# A nanobody against a DUF1795 protein, substitution by substitution

The starting design was a 116-residue nanobody (VHH) that sat against a surface made mostly of loops on its target, a DUF1795 domain-containing protein from Burkholderiaceae. All structures and binding effects described here were predicted by computation, not measured.

Target sequence: MYRIQEGTLSIPEEWIDKTMNVFVSASTGTEGVSFVVTRESLPWGMRFDEYTANEVQKLAKQMPDYQLIGGEPAEVNGRAAYTHEYRWKNNGMPLHQLLTMVEYGKRVLMLTFTVPGSLSDTQRVQVRQIVESLELNAPN

Starting design: QLQLVESGGGLVQAGGSLRLSCTASGSVEQMGWFRQGPGKEREFVAVINWDGVTTYYVDSVKGRFTISRDNAKNTLYLQMNSLKSEDTAVYYCAALRLGPEDYEYWGKGTRVTVSS

Predicted starting complex, target first:
Amino acid sequence: MYRIQEGTLSIPEEWIDKTMNVFVSASTGTEGVSFVVTRESLPWGMRFDEYTANEVQKLAKQMPDYQLIGGEPAEVNGRAAYTHEYRWKNNGMPLHQLLTMVEYGKRVLMLTFTVPGSLSDTQRVQVRQIVESLELNAPN
Amino acid sequence: QLQLVESGGGLVQAGGSLRLSCTASGSVEQMGWFRQGPGKEREFVAVINWDGVTTYYVDSVKGRFTISRDNAKNTLYLQMNSLKSEDTAVYYCAALRLGPEDYEYWGKGTRVTVSS
């Protein structure tokens, strides 16, 4: 039995769960601002720091008009994390993203904050507060 | 209970090749190979994701070993070329199923001996 917020359903065991949590800002003046949580499998045998380095390189190769802003190790809810900040253009629209990757057992949580244009100082505080509010269950 | 059965081990001269196989009793997200040499800890060798293309290798085997899988047959392969005496080990097939609970599955191993 697979659990969703509203109940349960039967999903074949061989199907891969690609659940996303997507939040869009409804605040005045924040059109296009979003926060997205996704989950990736940490390849067996790969260290978290190798994983994050590989993901950064993949983004740099795949995103149109990619521009690195910064990146650094972090800690979220007592777990190793890495922040990656960059800009790119989606069909000509400039986007500024702050990605926080968090090690969670055999998974990596991908926390992506997106704004159109450029990230403001107020938005930097906001995303930091959202990420720091994360409380994780123990991995199974 | 997922079952993993390895085959293809044996004695081979240095510079030679072997192909290991592992048949799984069902589908899994990740499959891989680990090995344990004489007097050593078990070490990671290679992993492949369910998509059959996302792979990762330990540095000591890059360029010499190729991991692959046939999802229609639930079978994992390890092509080992340019074998060295340092590759002598028991090779274990391993699988990882992620879900509400995560499970690791291990085969019994197949012995590879590389002679000079």

Numbering is sequential along each chain and follows no antibody scheme. The binder's Phe34, Phe44, Val47, Ala94, Leu96 and Glu104 gathered around the target's Trp44. Of the binder's three variable loops, CDR1 and CDR2 met the target's Ile16, while CDR3 formed salt bridges with the target's Glu13, Lys106 and Arg107. Each round made a substitution in the running best, which at first was this starting design.

## Round 1: R97S

R97S, in CDR3, ranked about the same as the starting design and was not kept. The binder's Arg97 had formed a salt bridge with the target's Glu13, whereas the short, neutral serine made no lasting contact. Elsewhere, the binder's Tyr56 gained packing against the target's Glu50. The salt bridge appeared dispensable, as can happen when water competes for charged groups.

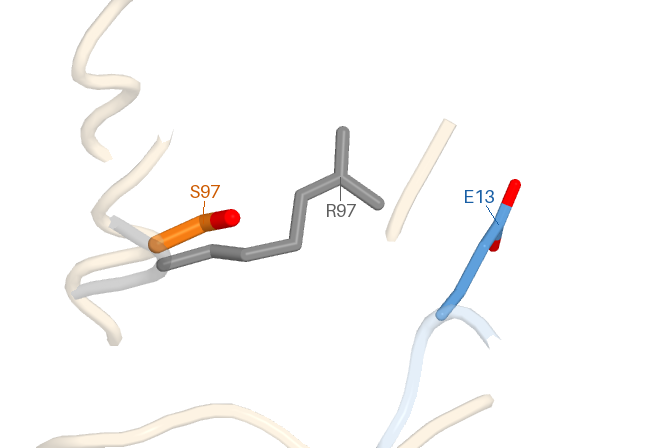
R97S beside the target's Glu13, with the old side chain in gray, the new one in orange and the target in blue. Each close-up shows one of several predicted models, with close polar atoms joined by dashes; the discussion ignores those that don't recur across predictions.

## Round 2: D102K

D102K ranked far lower than the running best and was dropped. In CDR3, Asp102 had formed a salt bridge with the target's Arg107, and had both hydrogen-bonded to and rested against the target's Asn140. The variant could not be placed reliably, but lysine probably brought an unwelcome positive charge close to the target's Lys106 and Arg107.

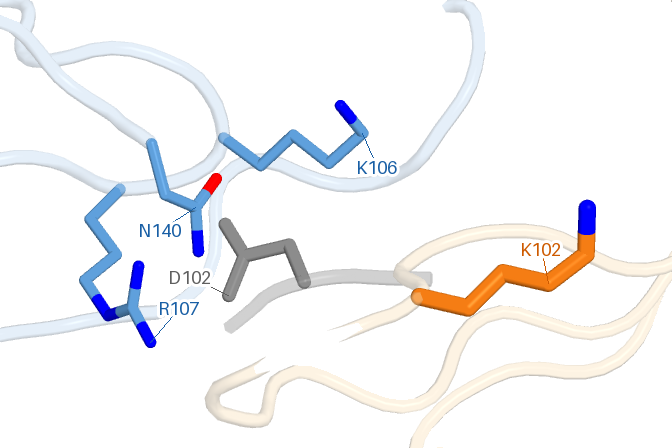
D102K laid onto the earlier design's pose, with the target's Lys106, Arg107 and Asn140.

## Round 3: R97A

R97A left the ranking essentially unchanged, so the running best stayed. Like serine, alanine gave up the salt bridge to the target's Glu13, and the binder's Tyr56 again picked up packing against the target's Glu50. The agreement between these small replacements suggested that the arginine added little on balance.

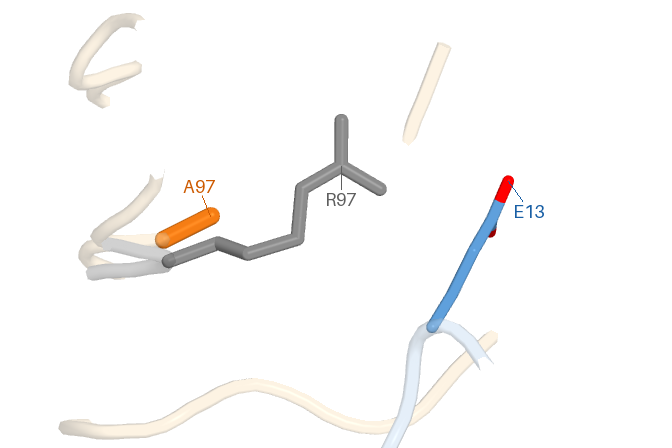
R97A with the target's Glu13.

## Round 4: Y105L

With Y105L, at the end of CDR3, the design ranked worse and was set aside. The binder's Tyr105 had only grazed the target's Trp44, and the leucine variant's placement was uncertain, so direct contacts did not explain the loss.

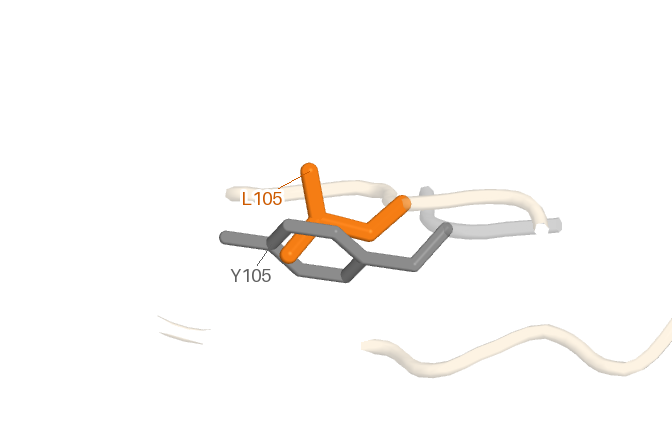
Close-up of Y105L, with no target residue near enough to draw.

## Round 5: Y105R

Y105R also ranked lower and was not kept. It gave no dependable model to compare with tyrosine's marginal contact with the target's Trp44. Since neither a hydrophobic nor a charged replacement matched tyrosine, the aromatic ring may have helped to support the shape of CDR3.

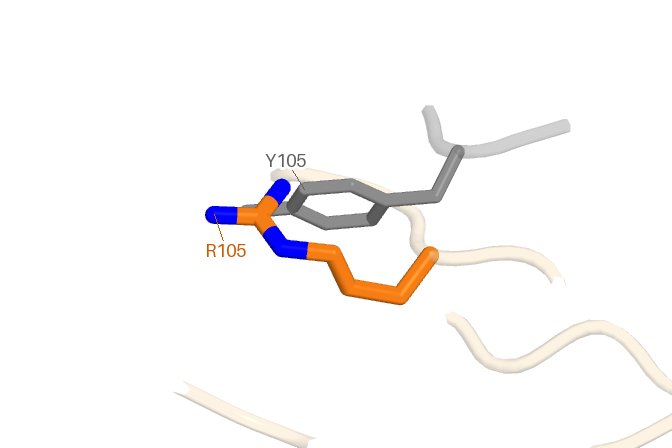
Close-up of Y105R, with no target residue near enough to draw.

## Round 6: Y56I

The Y56I variant was predicted to bind far more weakly and was discarded. Just after CDR2, Tyr56 had lain against the target's Gly45 and Met46 and hydrogen-bonded to its Glu50. No clear binding arrangement emerged with isoleucine. It is hydrophobic but has neither a flat ring nor a hydroxyl, so it probably could not combine packing with a polar contact as tyrosine did.

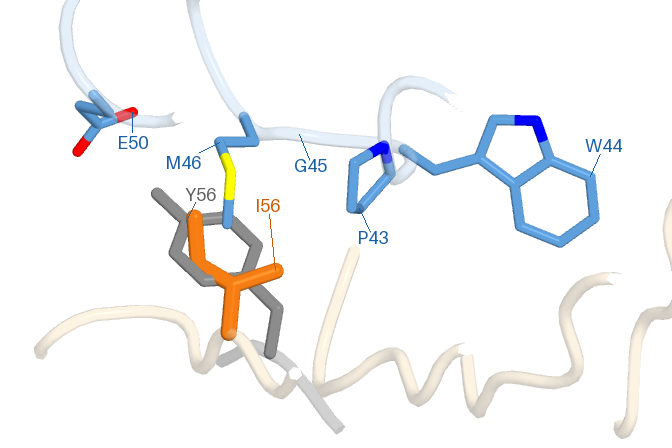
Y56I with the target's Pro43, Trp44, Gly45, Met46 and Glu50.

## Round 7: E29I

E29I, in CDR1, ranked far worse, leaving the running best in place. The binder's Glu29 had leaned on the target's Ile16 and hydrogen-bonded to its Ser41. Isoleucine might seem a natural partner for another isoleucine, yet the variant had no well-defined position on the target. A branched, nonpolar side chain may have been a poor match for this partly polar spot.

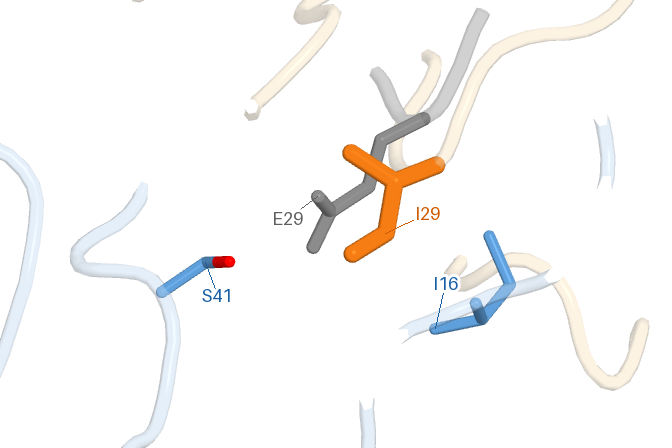
E29I with the target's Ile16 and Ser41.

## Round 8: A95F

A95F ranked level with the running best and was not carried forward. At this CDR3 position, alanine and phenylalanine alike only brushed the target's Trp44, which suggested that the added ring lay largely outside the interface. The binder's Glu29 and Tyr56 gained packing against the target's Ser41 and Glu50, respectively, without evident benefit.

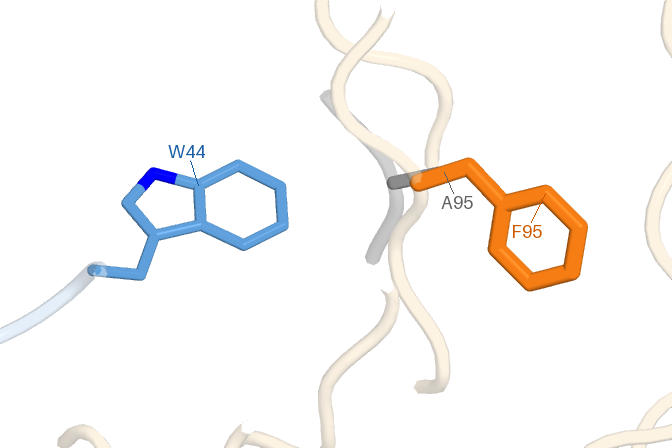
A95F with the target's Trp44.

## Round 9: E104S

The design carrying E104S ranked far lower and was dropped. In CDR3, Glu104 had rested against the target's Trp44 and Lys106 and formed a salt bridge with that lysine. The variant's contacts could not be established, but serine lacks both glutamate's reach and its charge, and either loss may have mattered.

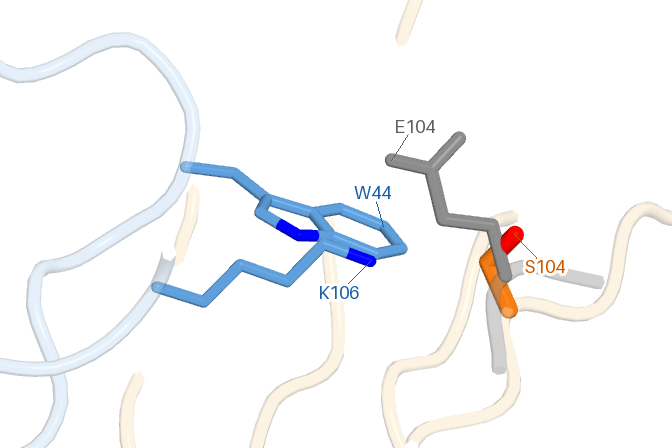
E104S with the target's Trp44 and Lys106.

## Round 10: D102L

D102L ranked worse than the running best and was not retained. Leucine branches much as aspartate does, but its side chain cannot reproduce the salt bridge to the target's Arg107 or the hydrogen bond to its Asn140. Although the modelled complex was unreliable, the outcome suggested that shape alone was not enough here.

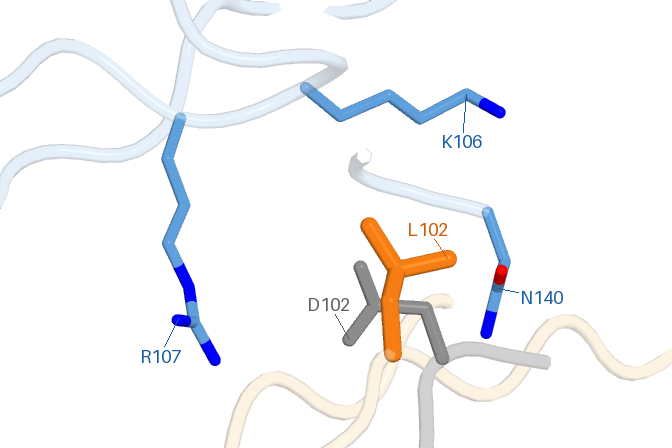
D102L with the target's Lys106, Arg107 and Asn140.

## Round 11: D102G

With D102G, the nanobody was predicted to bind far more weakly, and the running best stood. Glycine removed the side chain that had engaged the target's Arg107 and Asn140, and the variant could not be positioned with confidence. Every replacement of Asp102 had lost the negative charge and ranked lower. Leucine's milder penalty might reflect some retained packing, without lysine's repulsion or glycine's flexibility.

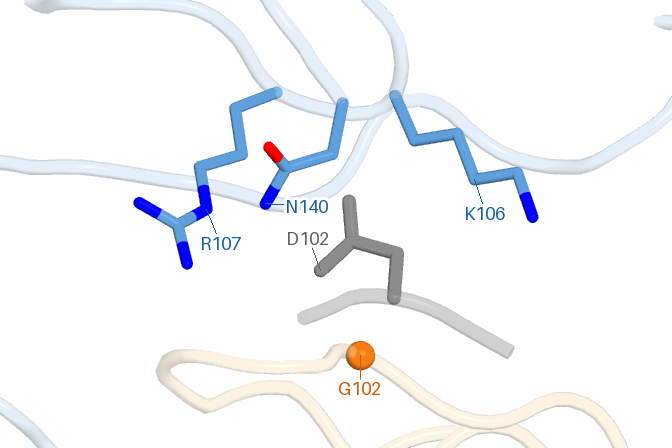
D102G with the target's Lys106, Arg107 and Asn140.

## Round 12: A94P

A94P, at the base of CDR3, ranked lower and was set aside. The binder's small Ala94 had fitted against the target's Trp44, and how the proline variant sat remained unclear. Proline restricts the backbone and lacks an amide hydrogen, so it may have distorted the strand leading into the loop.

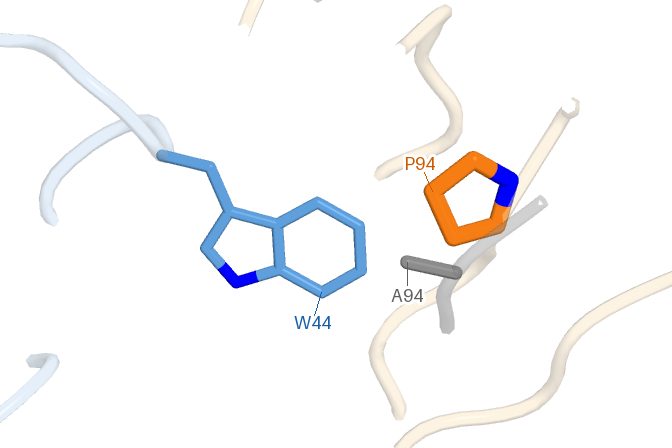
A94P with the target's Trp44.

## Round 13: E29D

E29D made no appreciable difference to the ranking and was not adopted. The shorter aspartate scarcely reached the target's Ile16 and lost the hydrogen bond to its Ser41. Elsewhere, the binder's Tyr56 gained packing against the target's Glu50, while the binder's Leu98 lost contact with the target's Arg107. Set beside E29I, this suggested that acidic or polar character mattered more at position 29 than that particular hydrogen bond.

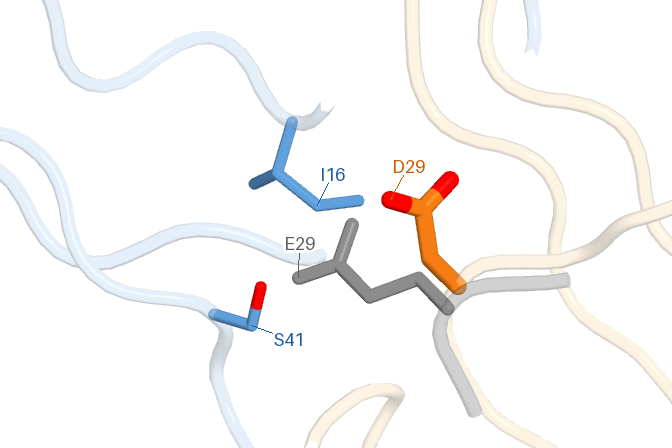
E29D with the target's Ile16 and Ser41.

## Round 14: L96W

L96W ranked far worse and was discarded. In CDR3, Leu96 had nestled against the target's Trp44 and Lys106. The variant yielded no trustworthy complex, but crowding was a plausible cause: tryptophan's large, rigid ring system adds useful hydrophobic surface only where there is room for it.

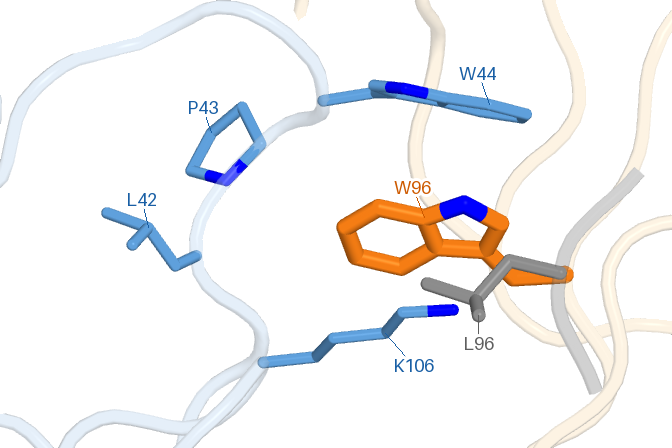
L96W with the target's Leu42, Pro43, Trp44 and Lys106.

## Round 15: Y103K

Y103K ranked higher and became the running best. In CDR3, Tyr103 had made no persistent contact, whereas lysine formed a salt bridge with the target's Glu13. The binder's Arg97 also gained packing against that glutamate. A long, positive side chain apparently put an unused position to work, while leaving the binder's neighbouring Asp102 and Glu104 in place.

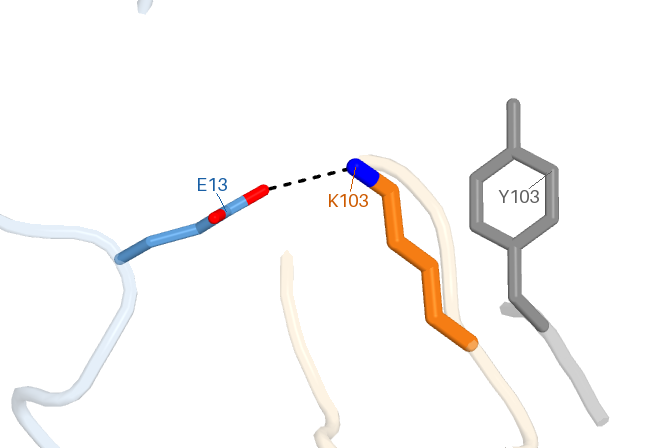
Y103K with the target's Glu13.

## Round 16: L96R

Added to the Y103K design, L96R ranked worse and was not kept. Arginine preserved leucine's packing against the target's Trp44 and Lys106 and added a hydrogen bond to the backbone of its Leu42. However, the binder's Gln30 lost its hydrogen bonds to the backbone of the target's Leu42 and Trp44. The new contact seemed to come at a neighbour's expense, which, like L96W, pointed to limited room at this position.

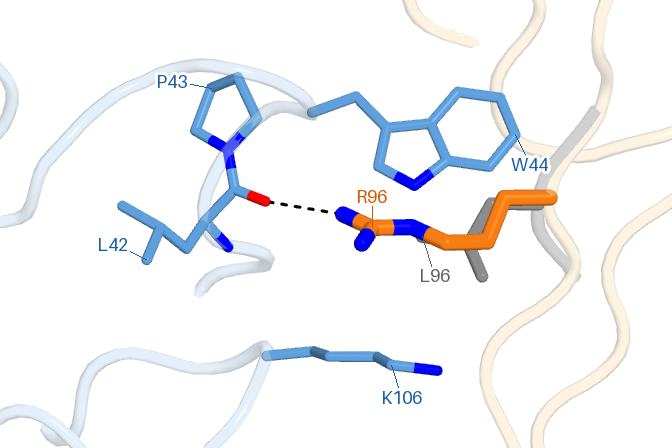
L96R with the target's Leu42, Pro43, Trp44 and Lys106.

## Round 17: V28A

With V28A, the design was predicted to bind more tightly, and the substitution joined Y103K in the running best. Neither valine nor alanine at this CDR1 position touched the target consistently, so direct contacts did not explain the gain. The binder's nearby Gln30 did gain packing against the target's Pro43, perhaps because the smaller side chain let the loop settle differently.

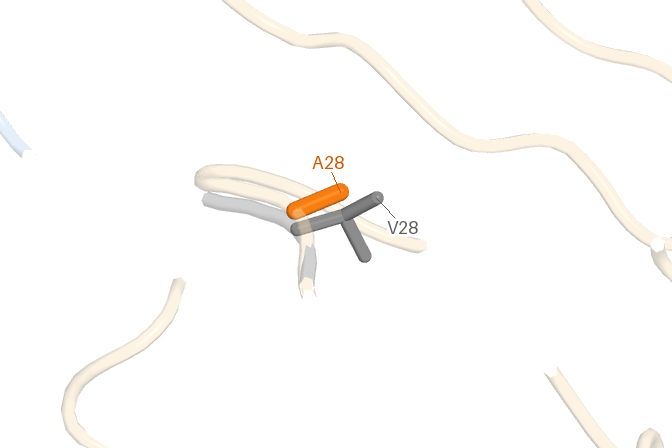
Close-up of V28A, with no target residue near enough to draw.

## Round 18: N49M

N49M, in CDR2, ranked better than the running best and was carried forward. The binder's Asn49 had lacked a stable contact, while methionine lay against the target's Ser41 and Pro43. Its longer, flexible, nonpolar side chain probably suited the proline ring. The design improved even though the binder's Glu29 lost its hydrogen bond to the target's Ser41 and the binder's Trp106 lost packing against the target's Trp44.

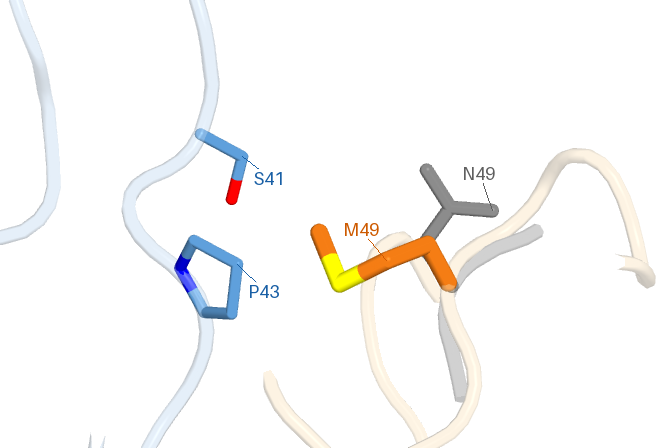
N49M with the target's Ser41 and Pro43.

## The final design: V28A, N49M and Y103K

The best design overall combined V28A, N49M and Y103K. It ranked far higher than the starting design, and its interface was predicted with confidence.

Final design: QLQLVESGGGLVQAGGSLRLSCTASGSAEQMGWFRQGPGKEREFVAVIMWDGVTTYYVDSVKGRFTISRDNAKNTLYLQMNSLKSEDTAVYYCAALRLGPEDKEYWGKGTRVTVSS

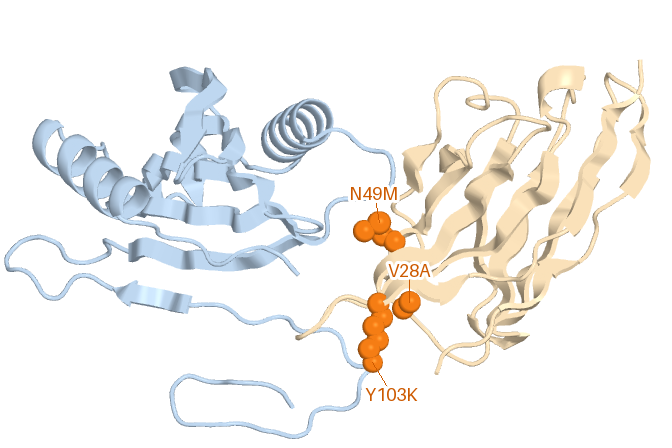
The whole final complex, with the target in pale blue, the binder in pale orange and the side chains changed by V28A, N49M and Y103K as orange spheres.

## What this target wants from a binder

The predictions favor a close fit around the target's Trp44 loop, with a small alanine at binder position 94, a medium-sized leucine at 96 and a tyrosine at 56 whose hydroxyl can reach the target's Glu50. Methionine at 49 extends the packing to the target's Ser41 and Pro43. The binder's Gln30, Phe34, Phe44 and Val47 also line this region in the model, although their importance was not tested.

The predictions also favor matching charges locally. Acidic residues at binder positions 102 and 104 face the target's Arg107 and Lys106, while a lysine between them at 103 reaches the target's Glu13. The binder's Arg97 contacts the same glutamate but appeared replaceable in the starting design. At the margins, the favored binder residues are alanine at 28, either acidic side chain at 29 and tyrosine at 105.

The changes to avoid in the binder, according to these predictions, are removing the acid at 102 or 104, enlarging Leu96, putting proline at 94, putting isoleucine at 29 or 56, and exchanging Tyr105 for leucine or arginine.